A nanobody against a RelE/StbE family toxin

A tyrosine in a surface loop marks this site on the target, a bacterial type II toxin-antitoxin mRNA interferase of the RelE/StbE family. All structures and binding outcomes described here are computed, not measured.

Target sequence: MKIFPTSAFKKSFKKLPKEIQKSAIGKDKLFRSDPYSPQIKTHKLKGKLSKFWSYSVSYEYRIVFEFINQQTVIYHDIGTHKVYK

Starting nanobody, numbered sequentially rather than by an antibody scheme: QLQLVESGGGLVQAGGSLRLSCTASGRTFMMGWFRQGPGKEREFVARIMVNTGGTYYADSVKGRFTISRDNAKNTLYLQMNSLKSEDTAVYYCAAISTPTGPGEEDYASWGKGTRVTVSS

Folding the sequences together gives this model.
């Protein structure tokens, strides 16, 4: 699985507390192995954001992403559950 | 379009083992096994992420069943050990080619099924 972070994702990630950065790295590893793992509560967003997905990094923090094809994912943003475009 | 062909079903005694196979005609994102027992709704058994090998099992089969895949042969396997009478069902191979979700409704391609009967 190939994952391409956007510039927005990279910027948001750098602003996170170090503890949350660590959690994100651990959950990214799990996502790369199994994007549908119950541990990360992956779900599709609704409405106008329906091409986007979200998974949990911690209680409050989520990664917003998009499946491009069978092998490729774009990470769009990371932050609290209000991280919707 | 995507064709899935199961094989390996049959009659087996309780406590026995059986290996199911499913050959796919093309590329997939995720493959899985579902089953439908007599008078029951079809239920999830196990699935595997094709590119990464990540697996997930229904609680009823954990520790007894192993899902695996031979990438060179484009073939999905289900090794069933310690079989019980409640494992009697038609077993279906299913696949997702376009990433959608992990639910039964997300599997767009289905095999015709292979019958497994576990006698006591």
């Amino acid at each position: 699985m190939k994952i391409f972070p956007t510039s927005a994702f990279k910027k948001s990630f750098k602003k996170l507390p170090k503890e949350i950065q660590k959690s994100a790295i651990g959950k990214d590893k799990l996502f790369r192995s199994d994007p549908y793992s119950p541990q990360i509560k992956t779900h599709k967003l609704k409405g106008k954001l329906s091409k986007f997905w979200s998974y949990s990094v911690s209680y409050e923090y989520r990664i917003v992403f998009e499946f491009i094809n069978q092998q490729t994912v774009i990470y769009h943003d990371i932050g609290t559950h209000k991280v919707y475009k | 379009q995507l064709q899935l062909v199961e094989s390996g079903g049959g009659l087996v005694q309780a406590g026995g083992s059986l290996r199911l196979s499913c050959t796919a005609s093309g590329r997939t994102f995720m493959m899985g096994w579902f089953r439908q027992g007599p008078g029951k709704e079809r239920e999830f058994v196990a699935r595997i992420m094709v590119n990464t090998g990540g697996t997930y099992y229904a609680d009823s089969v954990k520790g007894r069943f192993t899902i695996s895949r031979d990438n060179a042969k484009n073939t999905l396997y289900l090794q069933m050990n310690s079989l019980k009478s409640e494992d009697t069902a038609v077993y279906y191979c299913a696949a997702i080619s376009t990433p959608t979700g992990p639910g039964e409704e997300d599997y767009a391609s289905w095999g015709k099924g292979t019958r497994v009967t576990v006698s006591s």

That tyrosine is target Y36. At the start, binder F29, M30 and P102 rest against it, and the backbone of G101 hydrogen-bonds to it. Binder R47 forms a salt bridge with target D34, while binder P99 lies against target F67, on a strand.

1. R47T+P99F+G101Y is predicted to weaken binding greatly. In the parent sequence, meaning the best design so far, these positions engage target D34, F67 and Y36. The mutant has no reliable placement on the target. Losing the salt bridge or crowding CDR3, the third binding loop, with aromatic rings could be responsible.

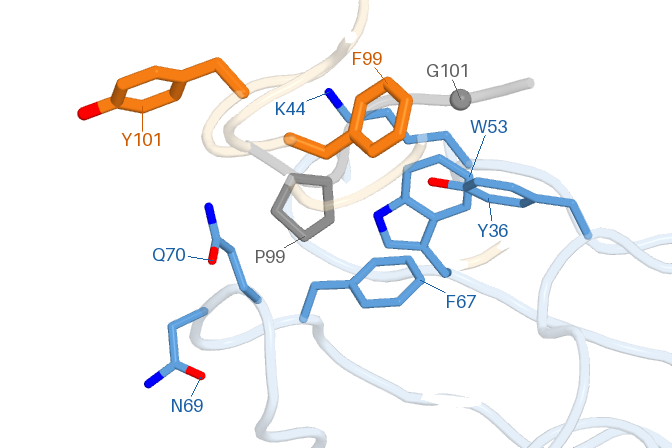
P99F and G101Y overlaid on the parent structure near target Y36 and F67, with old side chains gray, new ones orange and target residues blue. These views use one predicted model apiece and draw its polar contacts as dashes; some don't hold up in repeat predictions, and the text doesn't count them.

2. N51T+P99L+G101N is predicted to destabilize the complex severely. Binder N51 hydrogen-bonds to the backbone of target Q70, and the shorter threonine may not reach. Replacing proline and glycine could also reshape CDR3 beside target F67 and Y36, but the mutant's contacts are too uncertain to tell.

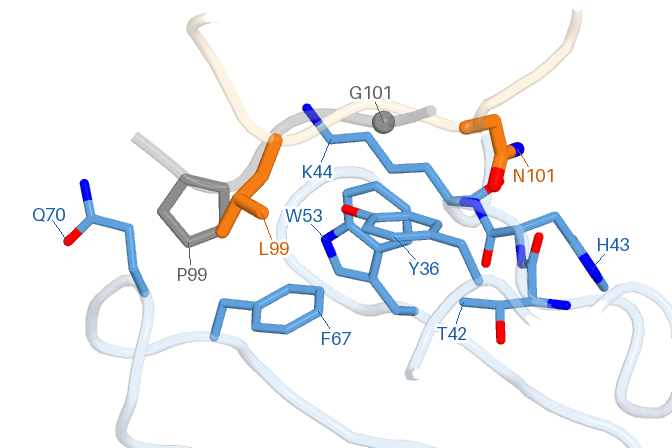
P99L and G101N near target Y36, W53 and F67.

3. With T100V, the nanobody is predicted to bind more weakly. T100 only grazes target Y36 and W53, and no dependable arrangement emerges for the mutant. Valine has nearly threonine's shape but lacks its hydroxyl, so a branched, wholly nonpolar side chain may suit this position poorly.

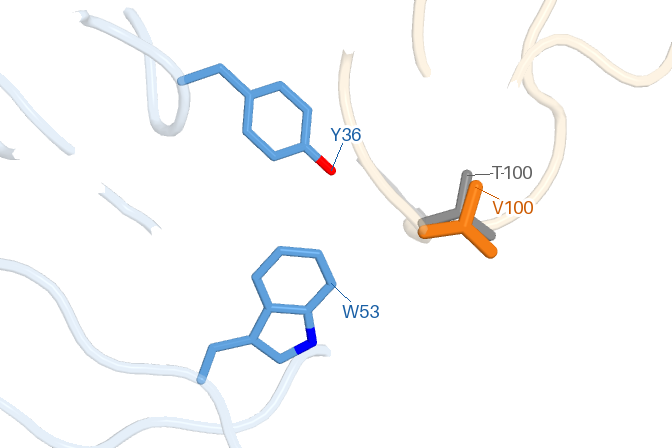
T100V beside target Y36 and W53.

4. N51K+T100M+G101F is predicted to weaken binding sharply. Larger side chains replace the asparagine bonded to target Q70 and the small residues beside target Y36. The mutant finds no convincing fit, perhaps through crowding, though no single edit can be blamed.

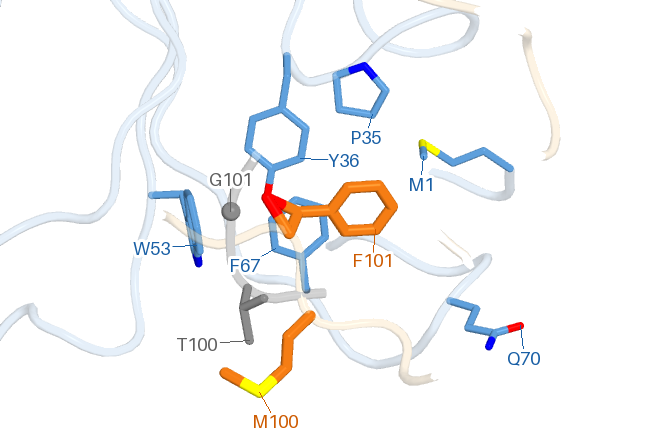
G101F and T100M near target P35, Y36 and W53.

5. F29Y leaves predicted binding essentially unchanged. Either ring lies against target Y36 and Q70, so the added hydroxyl seems to offer little in this part of CDR1. The starting design remains the parent sequence.

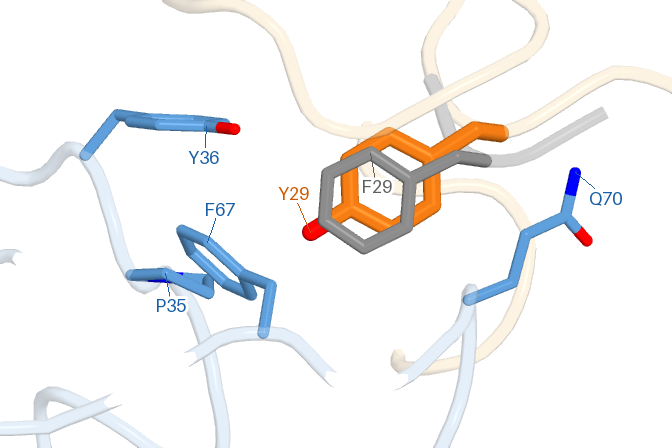
F29Y among target P35, Y36, F67 and Q70.

6. T28Q+G54S is predicted to strengthen binding. In CDR2, G54 hardly reaches target S33 and D34, whereas serine sits against D34 and hydrogen-bonds to it, a natural pairing of hydroxyl and carboxylate. Binder position 28 only brushes target Q70 before and after, and binder N51 loses its bond to the Q70 backbone. Serine offers a plausible explanation, but neither edit is tested alone. Both enter the parent sequence.

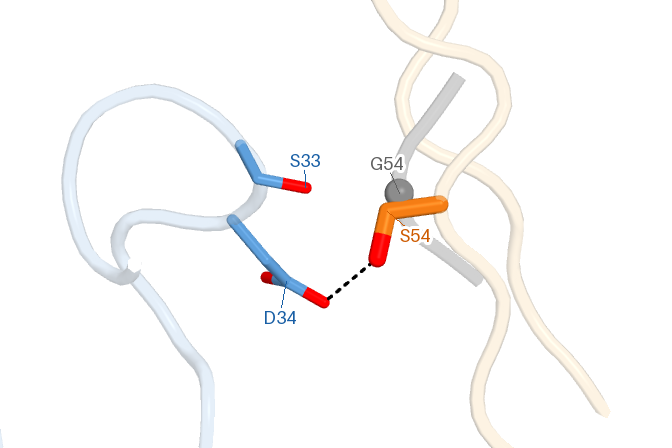
G54S beside target S33 and D34.

7. T98V+T100S+G103K is predicted to stabilize the complex. Where T100 only skims target Y36 and W53, S100 hydrogen-bonds to Y36 through its backbone, perhaps because a smaller side chain lets the loop settle closer. Binder positions 98 and 103 make no lasting target contact in either design, though they could influence loop shape. All three edits carry forward.

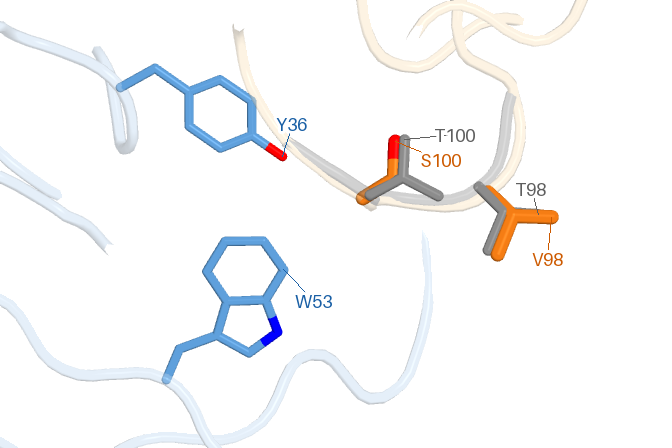
T100S and T98V with target Y36 and W53.

8. The F29L+S100N mutant is predicted to bind far more weakly. Leucine removes the flat ring that meets target Y36 and Q70, and asparagine enlarges the residue whose backbone bonds to Y36. Either could matter, as the mutant's position on the target is unresolved.

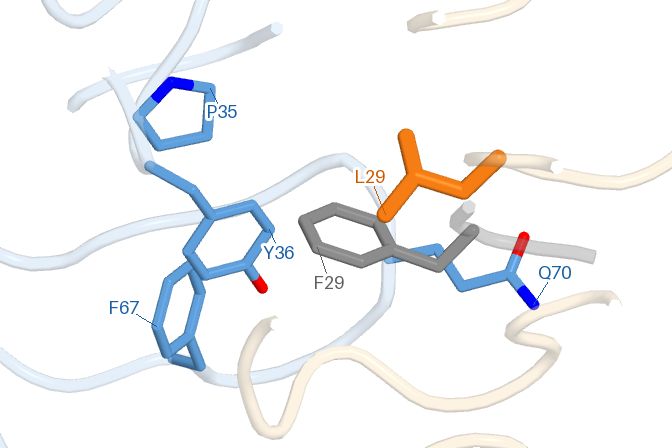
F29L among target P35, Y36, F67 and Q70.

9. R27S+G101A is predicted to destabilize the complex markedly. In the current parent, R27 lies along target Q70 and hydrogen-bonds to it through both backbone and side chain, while G101 only lightly touches target Y36 and W53. The new contacts cannot be trusted, but serine lacks arginine's reach, and alanine may restrict a turn that glycine allows.

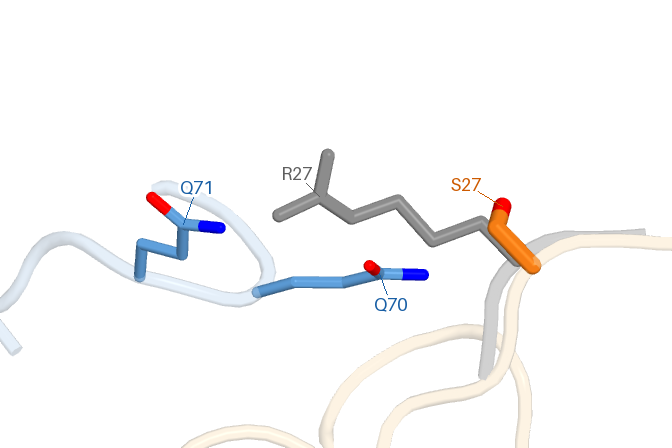
R27S beside target Q70 and Q71.

10. S54I+S97I+P99A is predicted to weaken binding greatly, leaving no clear bound arrangement. Isoleucine cannot reproduce the side-chain bond from S54 to target D34. The other edits may disturb the S97 backbone bond to target Q70 and the seating of P99 against target F67, N69 and Q70.

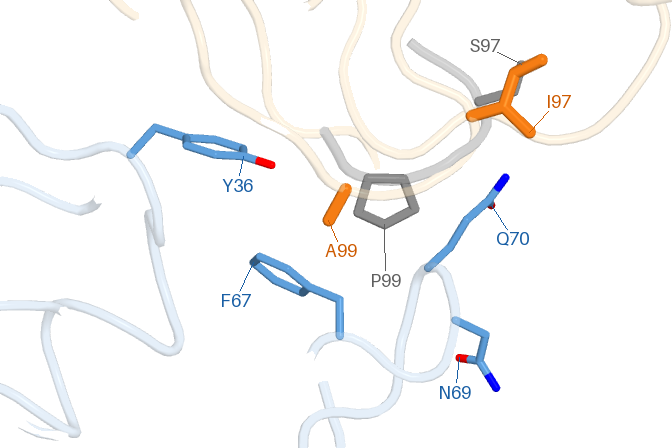
P99A and S97I near target F67, N69 and Q70.

11. With I96Q, the nanobody is predicted to bind more tightly. Isoleucine at this position near the base of CDR3 has no consistent target contact, whereas glutamine both touches and hydrogen-bonds to target Y36. Binder F29 also gains contact with target F67, and binder M49 with Y36, although binder P99 lets go of target N69 and Q70. The gain belongs to this one edit, probably because glutamine is long enough to bring an amide to the tyrosine. Q96 joins the parent sequence.

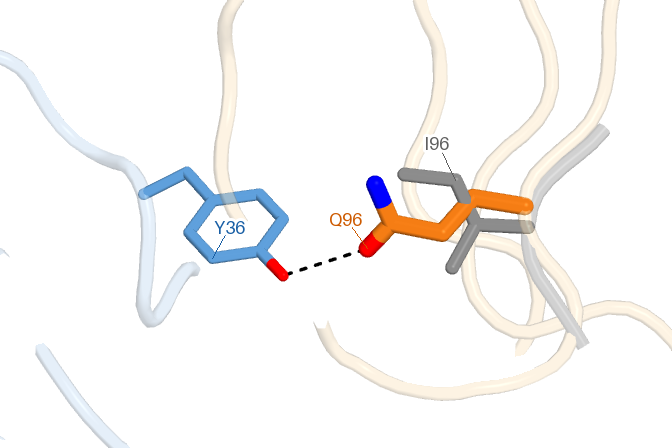
I96Q beside target Y36.

12. T52H+Y56M is predicted to destabilize the complex. Histidine keeps threonine's contact with target S33 but moves the hydrogen bond from the S33 backbone to that of R32. Methionine, like tyrosine, meets target P38. These similar contacts do not clearly explain the loss, although an aromatic ring often suits a proline's face.

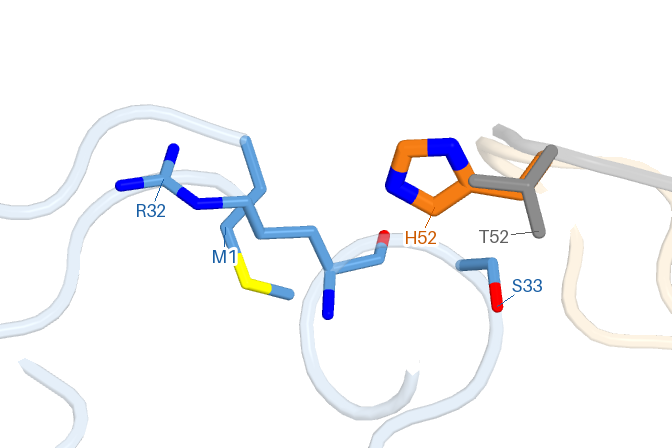
T52H near target R32 and S33.

13. Q28N+M49R+S100R is predicted to weaken binding severely. Q28 scarcely meets target Q70, but M49 nestles against target D34, P35 and Y36, and the S100 backbone bonds to Y36. The mutant cannot be placed with confidence. Bulky, charged arginines may fit poorly here despite the nearby acidic D34.

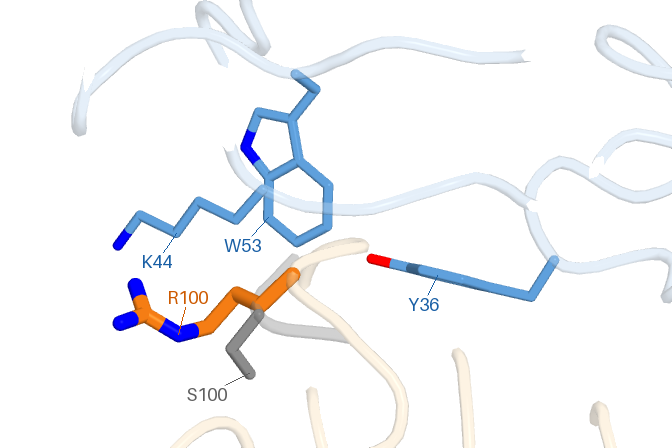
S100R near target Y36, K44 and W53.

14. S100A has little effect on predicted binding. Alanine preserves the backbone hydrogen bond to target Y36, suggesting that the hydroxyl is dispensable when the side chain is this small. The parent sequence keeps serine.

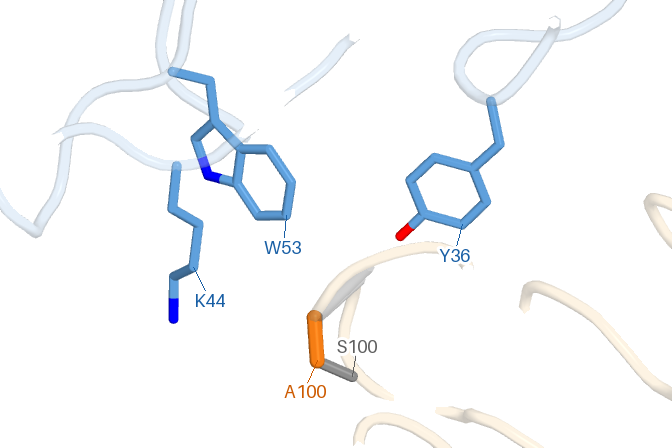
S100A near target Y36, K44 and W53.

15. The Y56R+P99L mutant is predicted to bind much more weakly. Arginine still meets target P38, and leucine extends proline's contact with target F67 to P35, Y36, W53 and F65, while binder M49 loses touch with Y36. Broader contact need not mean a better fit: leucine may distort the loop, or losing the ring at position 56 may be costly.

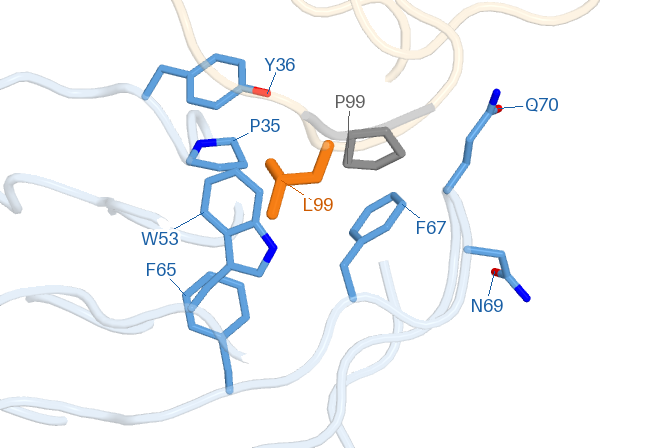
P99L among target P35, Y36, W53, F65 and F67.

16. R27L+P99E+S100D is predicted to destabilize the complex greatly, and no settled binding geometry emerges. Leucine cannot make arginine's side-chain bond to target Q70. The other edits put carboxylates where the parent meets target F67 and Y36, and burying charge against those rings is probably unfavorable.

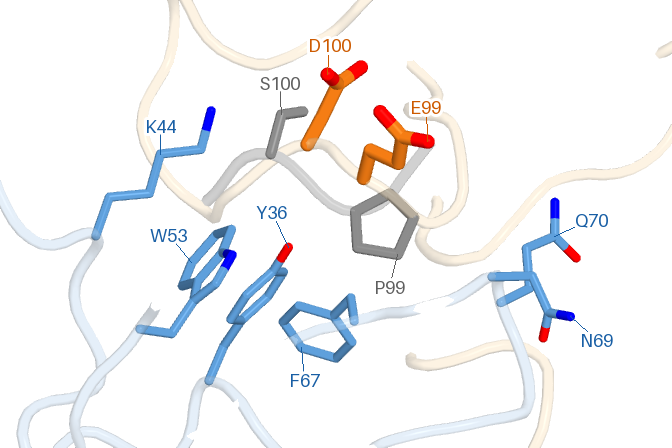
P99E and S100D overlaid on the parent structure near target Y36, W53 and F67.

The best design overall is mutant 11, which carries T28Q+G54S+I96Q+T98V+T100S+G103K. It is predicted to bind far more tightly than the starting nanobody, with a confidently modelled interface.

Final sequence: QLQLVESGGGLVQAGGSLRLSCTASGRQFMMGWFRQGPGKEREFVARIMVNTGSTYYADSVKGRFTISRDNAKNTLYLQMNSLKSEDTAVYYCAAQSVPSGPKEEDYASWGKGTRVTVSS

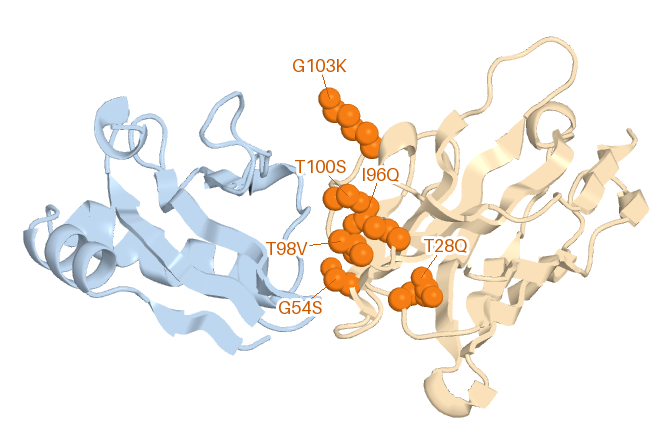
The final complex, with the target pale blue, the binder pale orange and side chains that differ from the start as orange spheres.

The predictions favor a binder that surrounds target Y36 with both nonpolar surface and hydrogen bonds. Binder F29, M30, M49 and P102 supply the surface, while the Q96 side chain and the backbones of S100 and G101 supply the bonds. Position 29 accepts phenylalanine or tyrosine, and position 100 does best with small serine or alanine.

Around that center, the favored design meets target D34 with positively charged R47 and the hydroxyl of S54, and holds target Q70 with the long, polar R27 and the S97 backbone. Binder T52 bonds to target S33, while the rings of binder Y56 and P99 cover target P38 and F67, respectively.

The predictions argue against valine at binder position 100, added bulk or charge across positions 99 to 101, and replacing P99 or G101. The last two cautions rest on combined edits, so the cost of each individual change remains uncertain.